The target is a DUF2249 domain-containing protein from Rhizobium, of which the sequence shown may be a single domain.

Target sequence: MTVVEDHILKLDVREIPRVERHPRIFGMLNSLLPDYQLILTVDHDPVPLYYHLEMHYDGMFGWEYLSRGPEIWEVRIRRKKHEGCNCNCGGGH

Starting binder, a nanobody numbered sequentially from its first residue: QVQLVESGGGLVQPGGSLRLSCAASGSIYDISVRGWYRQAPGKQRELVAHIMNNGNTKYADSVKGRFTISRDNAKNTVYLQMNSLKPEDTAVYYCNEKRFTEEEWRRIFGPGEESWGQGTQVTVSS

A model of the two together, with the target as the first chain:
Amino acid sequence: MTVVEDHILKLDVREIPRVERHPRIFGMLNSLLPDYQLILTVDHDPVPLYYHLEMHYDGMFGWEYLSRGPEIWEVRIRRKKHEGCNCNCGGGH
Amino acid sequence: QVQLVESGGGLVQPGGSLRLSCAASGSIYDISVRGWYRQAPGKQRELVAHIMNNGNTKYADSVKGRFTISRDNAKNTVYLQMNSLKPEDTAVYYCNEKRFTEEEWRRIFGPGEESWGQGTQVTVSS
């Protein structure tokens, strides 16, 4: 029997209306504990998200493509151990 | 449409320097990322450095401290200053630009648009 204990959350963005994508994705990312990961499934290369993470979270998350399309893209975003959220959302709320 | 033209490649000895230029023609986008990628024979294309419109930069670990990317917005040109060149820096260097509409950026969707230059050869050999 295999028990999944590697702290993986999954989100299929294809099922989410576009106006809800930003708050859902960033809400999940802001709640990730160190070494937890979020696996996104999307129907295109989510390039803007990568640069949002670079701009706003500088080094907090790792980024790895698990599938590169062309129809289904999967990206693993892992919270690194060294840095928590730099906003007031860390630990306390 | 945006066209990217690289220049500044050539042959240089180890320890030498080169400056690559990437001039863009066409519309200037408010949200774009321009960078340099390189591809050596038999290897996959890899990121060297990129710069965002706001000045944020990123470098591959293999070039940190030796290469500097910069942007001249008046000329719509991005430069890559390459110092302390090594034989392993030998590659074809490609300019790349990724562009997003405001909606794509704000709502985090769409692949945006992407342009590649034709490449410029950099050869580091004694």

Every structure and every effect described here was computed, the effects from scores of the modelled interface; nothing was measured in an experiment.

## Design 1: W105F

With W105F, the binder is expected to bind far less tightly, so the starting design remains the template. Trp105 sits in CDR3, the nanobody's third binding loop. In the template it lies against the target's Pro48, Tyr51, His52 and Met55, all on one helix, and its backbone hydrogen-bonds to His52. The model cannot place Phe105 reliably, so its new contacts cannot be read. A likely reason for the loss is size: phenylalanine is aromatic too, but it covers less surface than tryptophan.

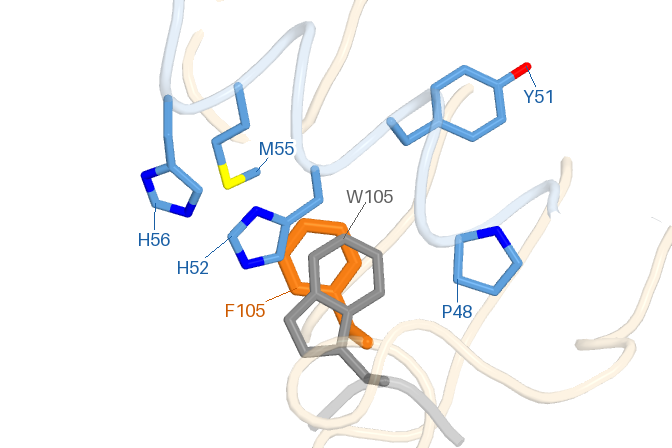
W105F in close-up, with the old side chain in gray, the new one in orange and target residues, among them Pro48, Tyr51, His52 and Met55, in blue. Here and below, any dashes link polar atoms that lie close in one sampled model; only those that persist from model to model count as bonds in the text.

## Design 2: E104G and I108V

In the variant with E104G and I108V, the bond with the target is predicted to be weaker than in the template, which is kept. Both positions are in CDR3. Glu104 only grazes the target's Pro48, whereas Ile108 is buried among His22, Phe26, Pro48, Leu49 and His52. Neither new residue has a dependable modelled position. Glycine removes a whole side chain and valine trims one slightly, so lost contact surface may be to blame, but this pair alone cannot say which mutation matters more.

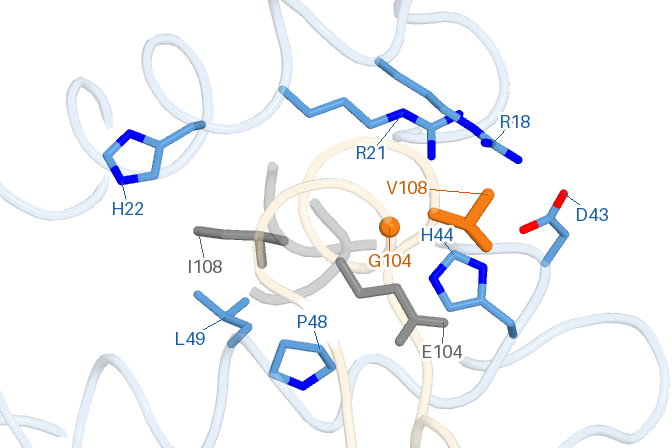
E104G and I108V, laid onto the earlier design's pose, near the target's His22, Pro48 and Leu49.

## Design 3: W105F and F109Y

Binding was evaluated computationally for W105F together with F109Y, a pair predicted to hurt it badly. The template does not change. Phe109, also in CDR3, rests on the target's Arg18 before the mutation; afterwards neither Tyr109 nor Phe105 is placed with any certainty. W105F already carried a large predicted loss by itself, and F109Y does not rescue it. The smaller ring at 105 probably accounts for much of the damage, though what F109Y contributes stays open.

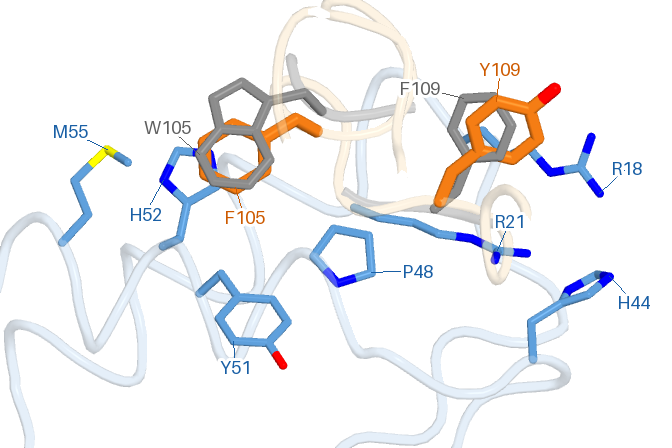
W105F and F109Y, with the target's Arg18, Pro48, Tyr51, His52 and Met55.

## Design 4: K98R

The predicted affinity of the K98R variant, set against the template, comes out even, and the mutation is not carried forward. Lys98, at the start of CDR3, lies along the target's Tyr51. Arg98 leaves that ring and settles against Val47 instead. One contact is traded for another and the positive charge is retained, which may be why the prediction hardly moves.

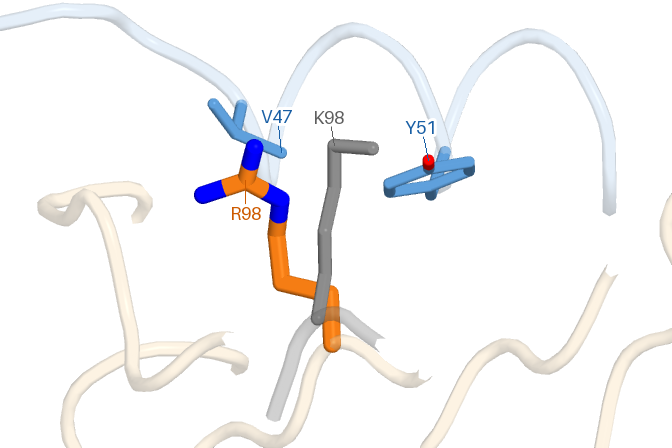
K98R, with the target's Val47 and Tyr51.

## Design 5: N56D

After N56D, the binder is predicted to hold on to the target more loosely than the template does, so Asn56 stays. This residue is in CDR2, the second binding loop, and has only a marginal contact with the target's Met55. Asp56 has no trustworthy modelled position, so the contacts explain little. Charge offers a tentative reason: aspartate adds a negative charge to a loop whose His50 and Lys58 already meet the target's acidic Glu54.

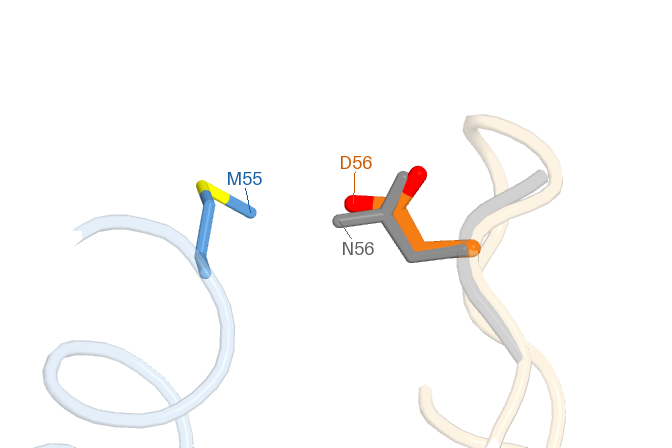
N56D, laid onto the earlier design's pose, near the target's Met55.

## Design 6: I108V

With I108V alone, the binder is expected to bind just as tightly, and the template keeps its isoleucine. Val108 gives up the contact with the target's Pro48 but still touches His22, Phe26, Leu49 and His52. Valine is slightly smaller and just as nonpolar, which probably suits this greasy pocket nearly as well. The result also sheds light on the earlier pair: since I108V costs little here, the loss seen there more likely came from E104G, or from the two acting together.

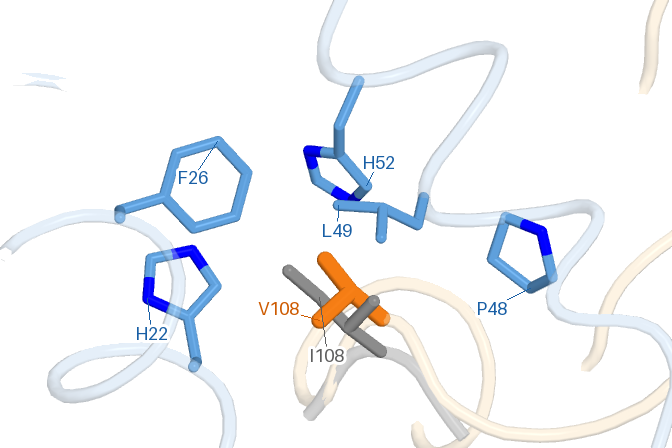
I108V, with the target's His22, Phe26, Pro48, Leu49 and His52.

## Design 7: E104Y and W105G

In the variant with E104Y and W105G, the bond with the target is predicted to be weaker than in the template, which again stands. Glycine at 105 has no side chain to set against the target's Pro48, Tyr51, His52 and Met55. Tyr104 brings a large ring to a spot where Glu104 only brushes Pro48, but neither new residue can be placed reliably. Losing the tryptophan's broad surface is the likelier cause, though E104Y was not tested separately.

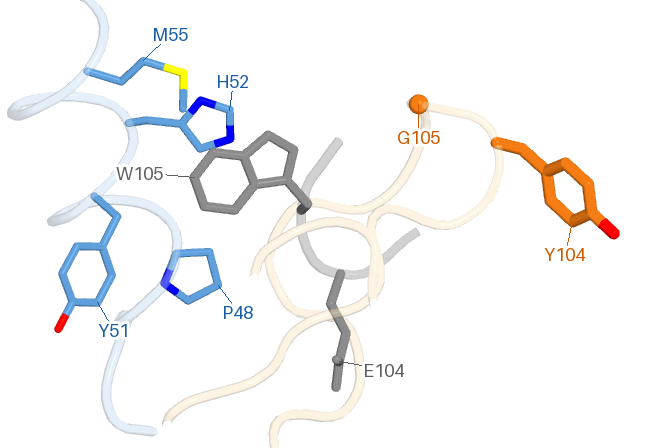
E104Y and W105G, laid onto the earlier design's pose, with the target's Pro48, Tyr51, His52 and Met55.

## Design 8: K98R, I108L, F109Y and P111T

Binding was evaluated computationally for K98R, I108L, F109Y and P111T together, a set predicted to help it. All four mutations enter the template. Arg98 again lies on the target's Val47 rather than Tyr51. Leu108 keeps every contact of Ile108 and adds Ile25. Tyr109 stays on Arg18, as Phe109 did, while Thr111 moves from His44 to Asp45 and Val47. The unchanged Trp105 gains a further hydrogen bond to His52. Leucine's nonpolar fit in the pocket may contribute, but the gain belongs to the set; only K98R had been tried alone, with no clear effect.

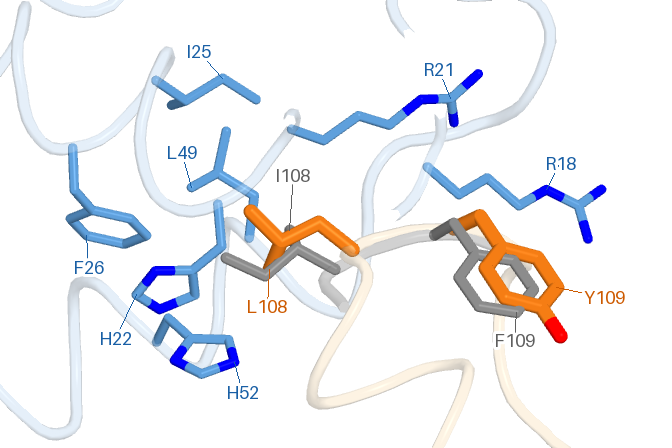
I108L and F109Y from this set, with the target's Arg18, His22, Ile25, Phe26, Leu49 and His52.

## Design 9: G110V

The predicted affinity of the G110V variant, set against the template, comes out far behind, so Gly110 is kept. This CDR3 glycine lies close to the target's His44, Asp45, Val47 and Pro48 but makes only slight contact with them. Val110 has no reliable position in the model, and the contacts do not explain so large a loss. Possibly valine's bulk, branching right beside the backbone, disturbs the loop.

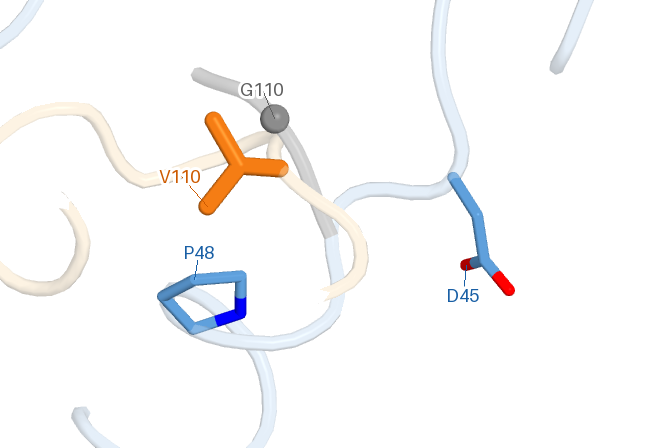
G110V, with the target's Asp45 and Pro48.

## Design 10: N53F

After N53F, the binder is predicted to hold on to the target more tightly than the template does, and Phe53 is carried forward. Asn53, in CDR2, has no lasting contact with the target. Phe53 reaches Met55 and lies against it. Swapping a polar side chain for a large nonpolar one beside a methionine plausibly adds hydrophobic contact where there was none.

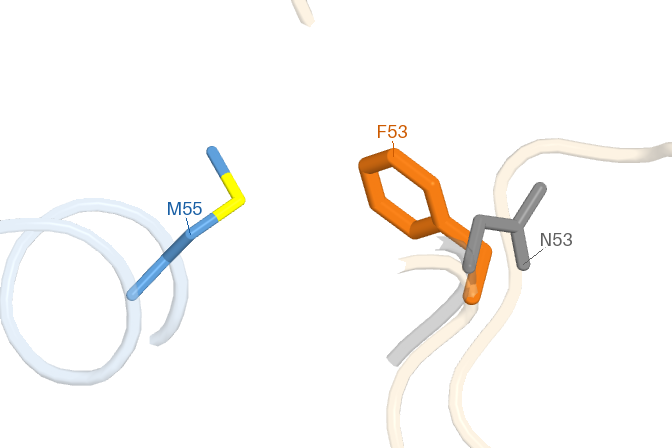
N53F, with the target's Met55.

## Design 11: Y109F

With Y109F, the binder is expected to bind just as tightly, and the template keeps Tyr109. Either ring rests on the target's Arg18. The two side chains differ only by a hydroxyl group, so the aromatic face probably does most of the work here.

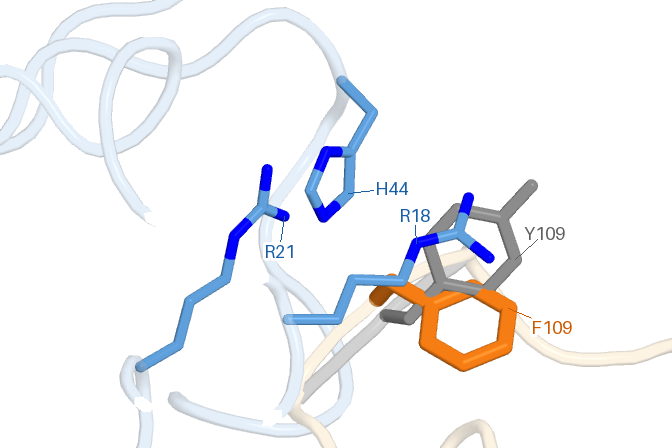
Y109F, with the target's Arg18, Arg21 and His44.

## Design 12: F100M

In the F100M variant, the bond with the target is predicted to be as strong as in the template, which retains Phe100. In CDR3, Phe100 touches the target's Val47, Pro48 and Tyr51; Met100 keeps only Pro48. Elsewhere, the backbone of Gly110 gains a hydrogen bond to His44, and Thr111 also comes to rest on His44. These gains may offset the lost contacts, and methionine is still nonpolar.

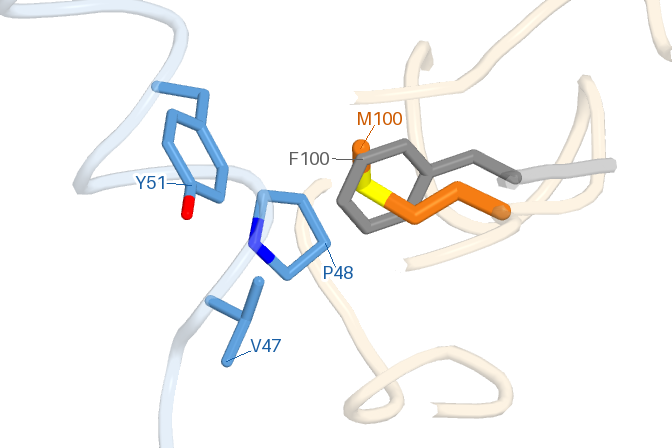
F100M, with the target's Val47, Pro48 and Tyr51.

## Design 13: K58R and F100W

Binding was evaluated computationally for K58R with F100W, a pair predicted to hurt it. Neither is adopted. In CDR2, Lys58 hydrogen-bonds to the target's Tyr50 and lies along Glu54. Arg58 loses the bond to Tyr50 but forms salt bridges with the target's Glu54 and Asp58. Trp100 touches the same three residues as Phe100. The contacts therefore do not account for the loss; tryptophan's extra bulk may fit less well, but the pair does not separate the two effects.

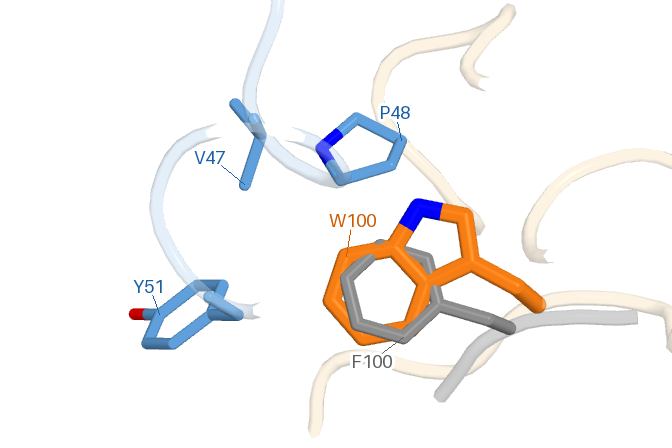
F100W from this pair, with the target's Val47, Pro48 and Tyr51.

## Design 14: F53Y, N54V, F100I and R107G

The predicted affinity of the variant with F53Y, N54V, F100I and R107G, set against the template, comes out even, and none of the four is kept. Tyr53 loses the steady contact with the target's Met55, while Val54 keeps the one Asn54 had. Ile100 retains only Pro48. Arg107 lies on Arg18 and Val19, but Gly107 merely grazes Arg18 and Arg21. Leu108 gains contact with Arg21, including a backbone hydrogen bond. Removing a positive charge from beside the target's arginines may offset the losses, though the set hides each share.

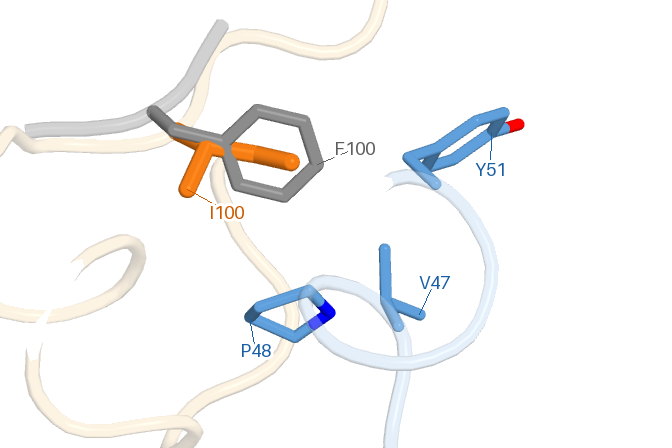
F100I from this set, with the target's Val47, Pro48 and Tyr51.

## Design 15: R107E and G110Y

After R107E and G110Y, the binder is predicted to hold on to the target more tightly than the template does, and both mutations are carried forward. Glu107 lies on the target's Arg18, where Arg107 had been. Tyr110 covers Val47 and Pro48, and its backbone hydrogen-bonds with that of Asp45. Arg98 shifts from Val47 to Tyr51, gaining a hydrogen bond, and Thr111 leaves Asp45 and Val47 for His44. Pairing opposite charges at 107 and adding an aromatic surface at 110 both look favorable, but the credit is shared.

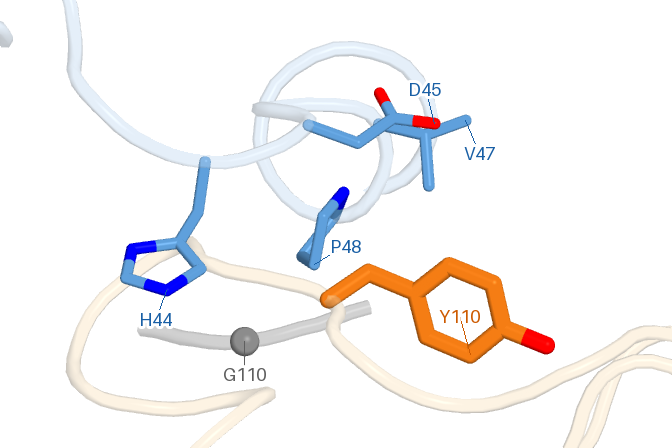
G110Y from this pair, with the target's His44, Asp45, Val47 and Pro48.

## Design 16: T57N

With T57N, the binder is expected to bind just as tightly, and the template keeps Thr57. This CDR2 residue makes only a glancing contact with the target's Glu54, and Asn57 does the same. Exchanging one small, uncharged polar side chain for another probably changes little at so light a contact.

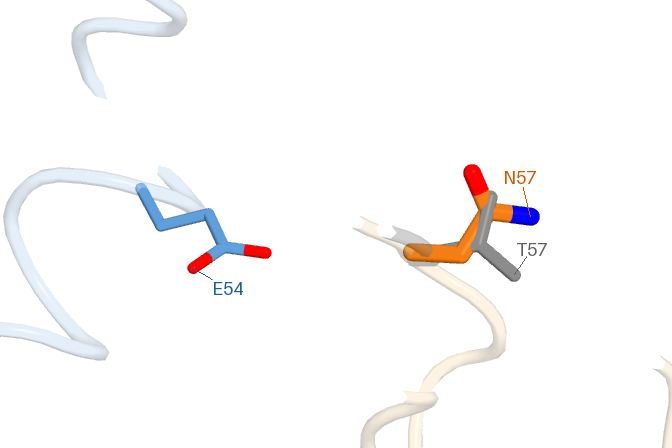
T57N, with the target's Glu54.

## The final design

The best design is the template as it stands after R107E and G110Y. It differs from the start by N53F, K98R, R107E, I108L, F109Y, G110Y and P111T, and is predicted to bind far more tightly.

Final sequence: QVQLVESGGGLVQPGGSLRLSCAASGSIYDISVRGWYRQAPGKQRELVAHIMFNGNTKYADSVKGRFTISRDNAKNTVYLQMNSLKPEDTAVYYCNERRFTEEEWRELYYTGEESWGQGTQVTVSS

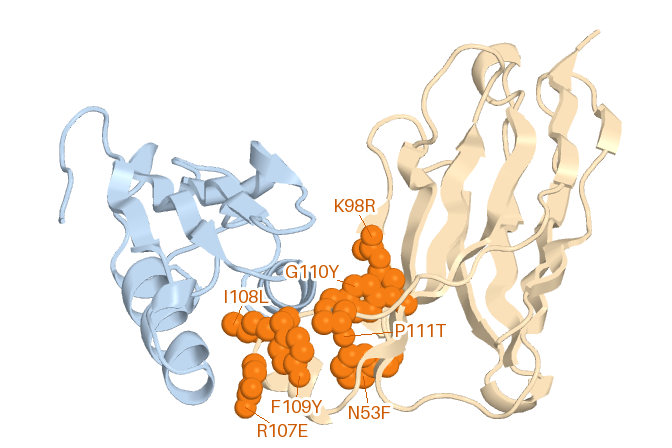
The whole final complex, with the target in pale blue, the binder in pale orange and the side chains that differ from the start as orange spheres.

## What this target wants from a binder

The predictions favor a broad, mostly nonpolar CDR3 surface with charge placed at its edges. Trp105 is its anchor, against Pro48, Tyr51, His52 and Met55: every variant without it is predicted to be weaker. Position 108 needs an aliphatic side chain for the pocket around His22, Phe26 and Leu49; isoleucine and valine come out even, and leucine appears in a gain. Position 100 also favors a nonpolar residue, with phenylalanine and methionine equivalent and tryptophan doubtful, since it was tried only alongside K58R.

Beside Arg18, an aromatic ring suits position 109, with or without a hydroxyl. At 107, glutamate is the better match for that positive charge, though its gain came jointly with Tyr110. Position 110 accepts tyrosine in that pair, whereas valine is best avoided. Position 98 takes lysine or arginine equally well.

In CDR2, a phenylalanine at 53 adds useful contact with Met55, and His50 and Lys58 suit the acidic Glu54. A new negative charge at 56 is unfavorable, while 57 tolerates a small polar swap. Glu104 is better left alone, since both sets that replaced it are predicted to lose affinity, even if its own share is not isolated.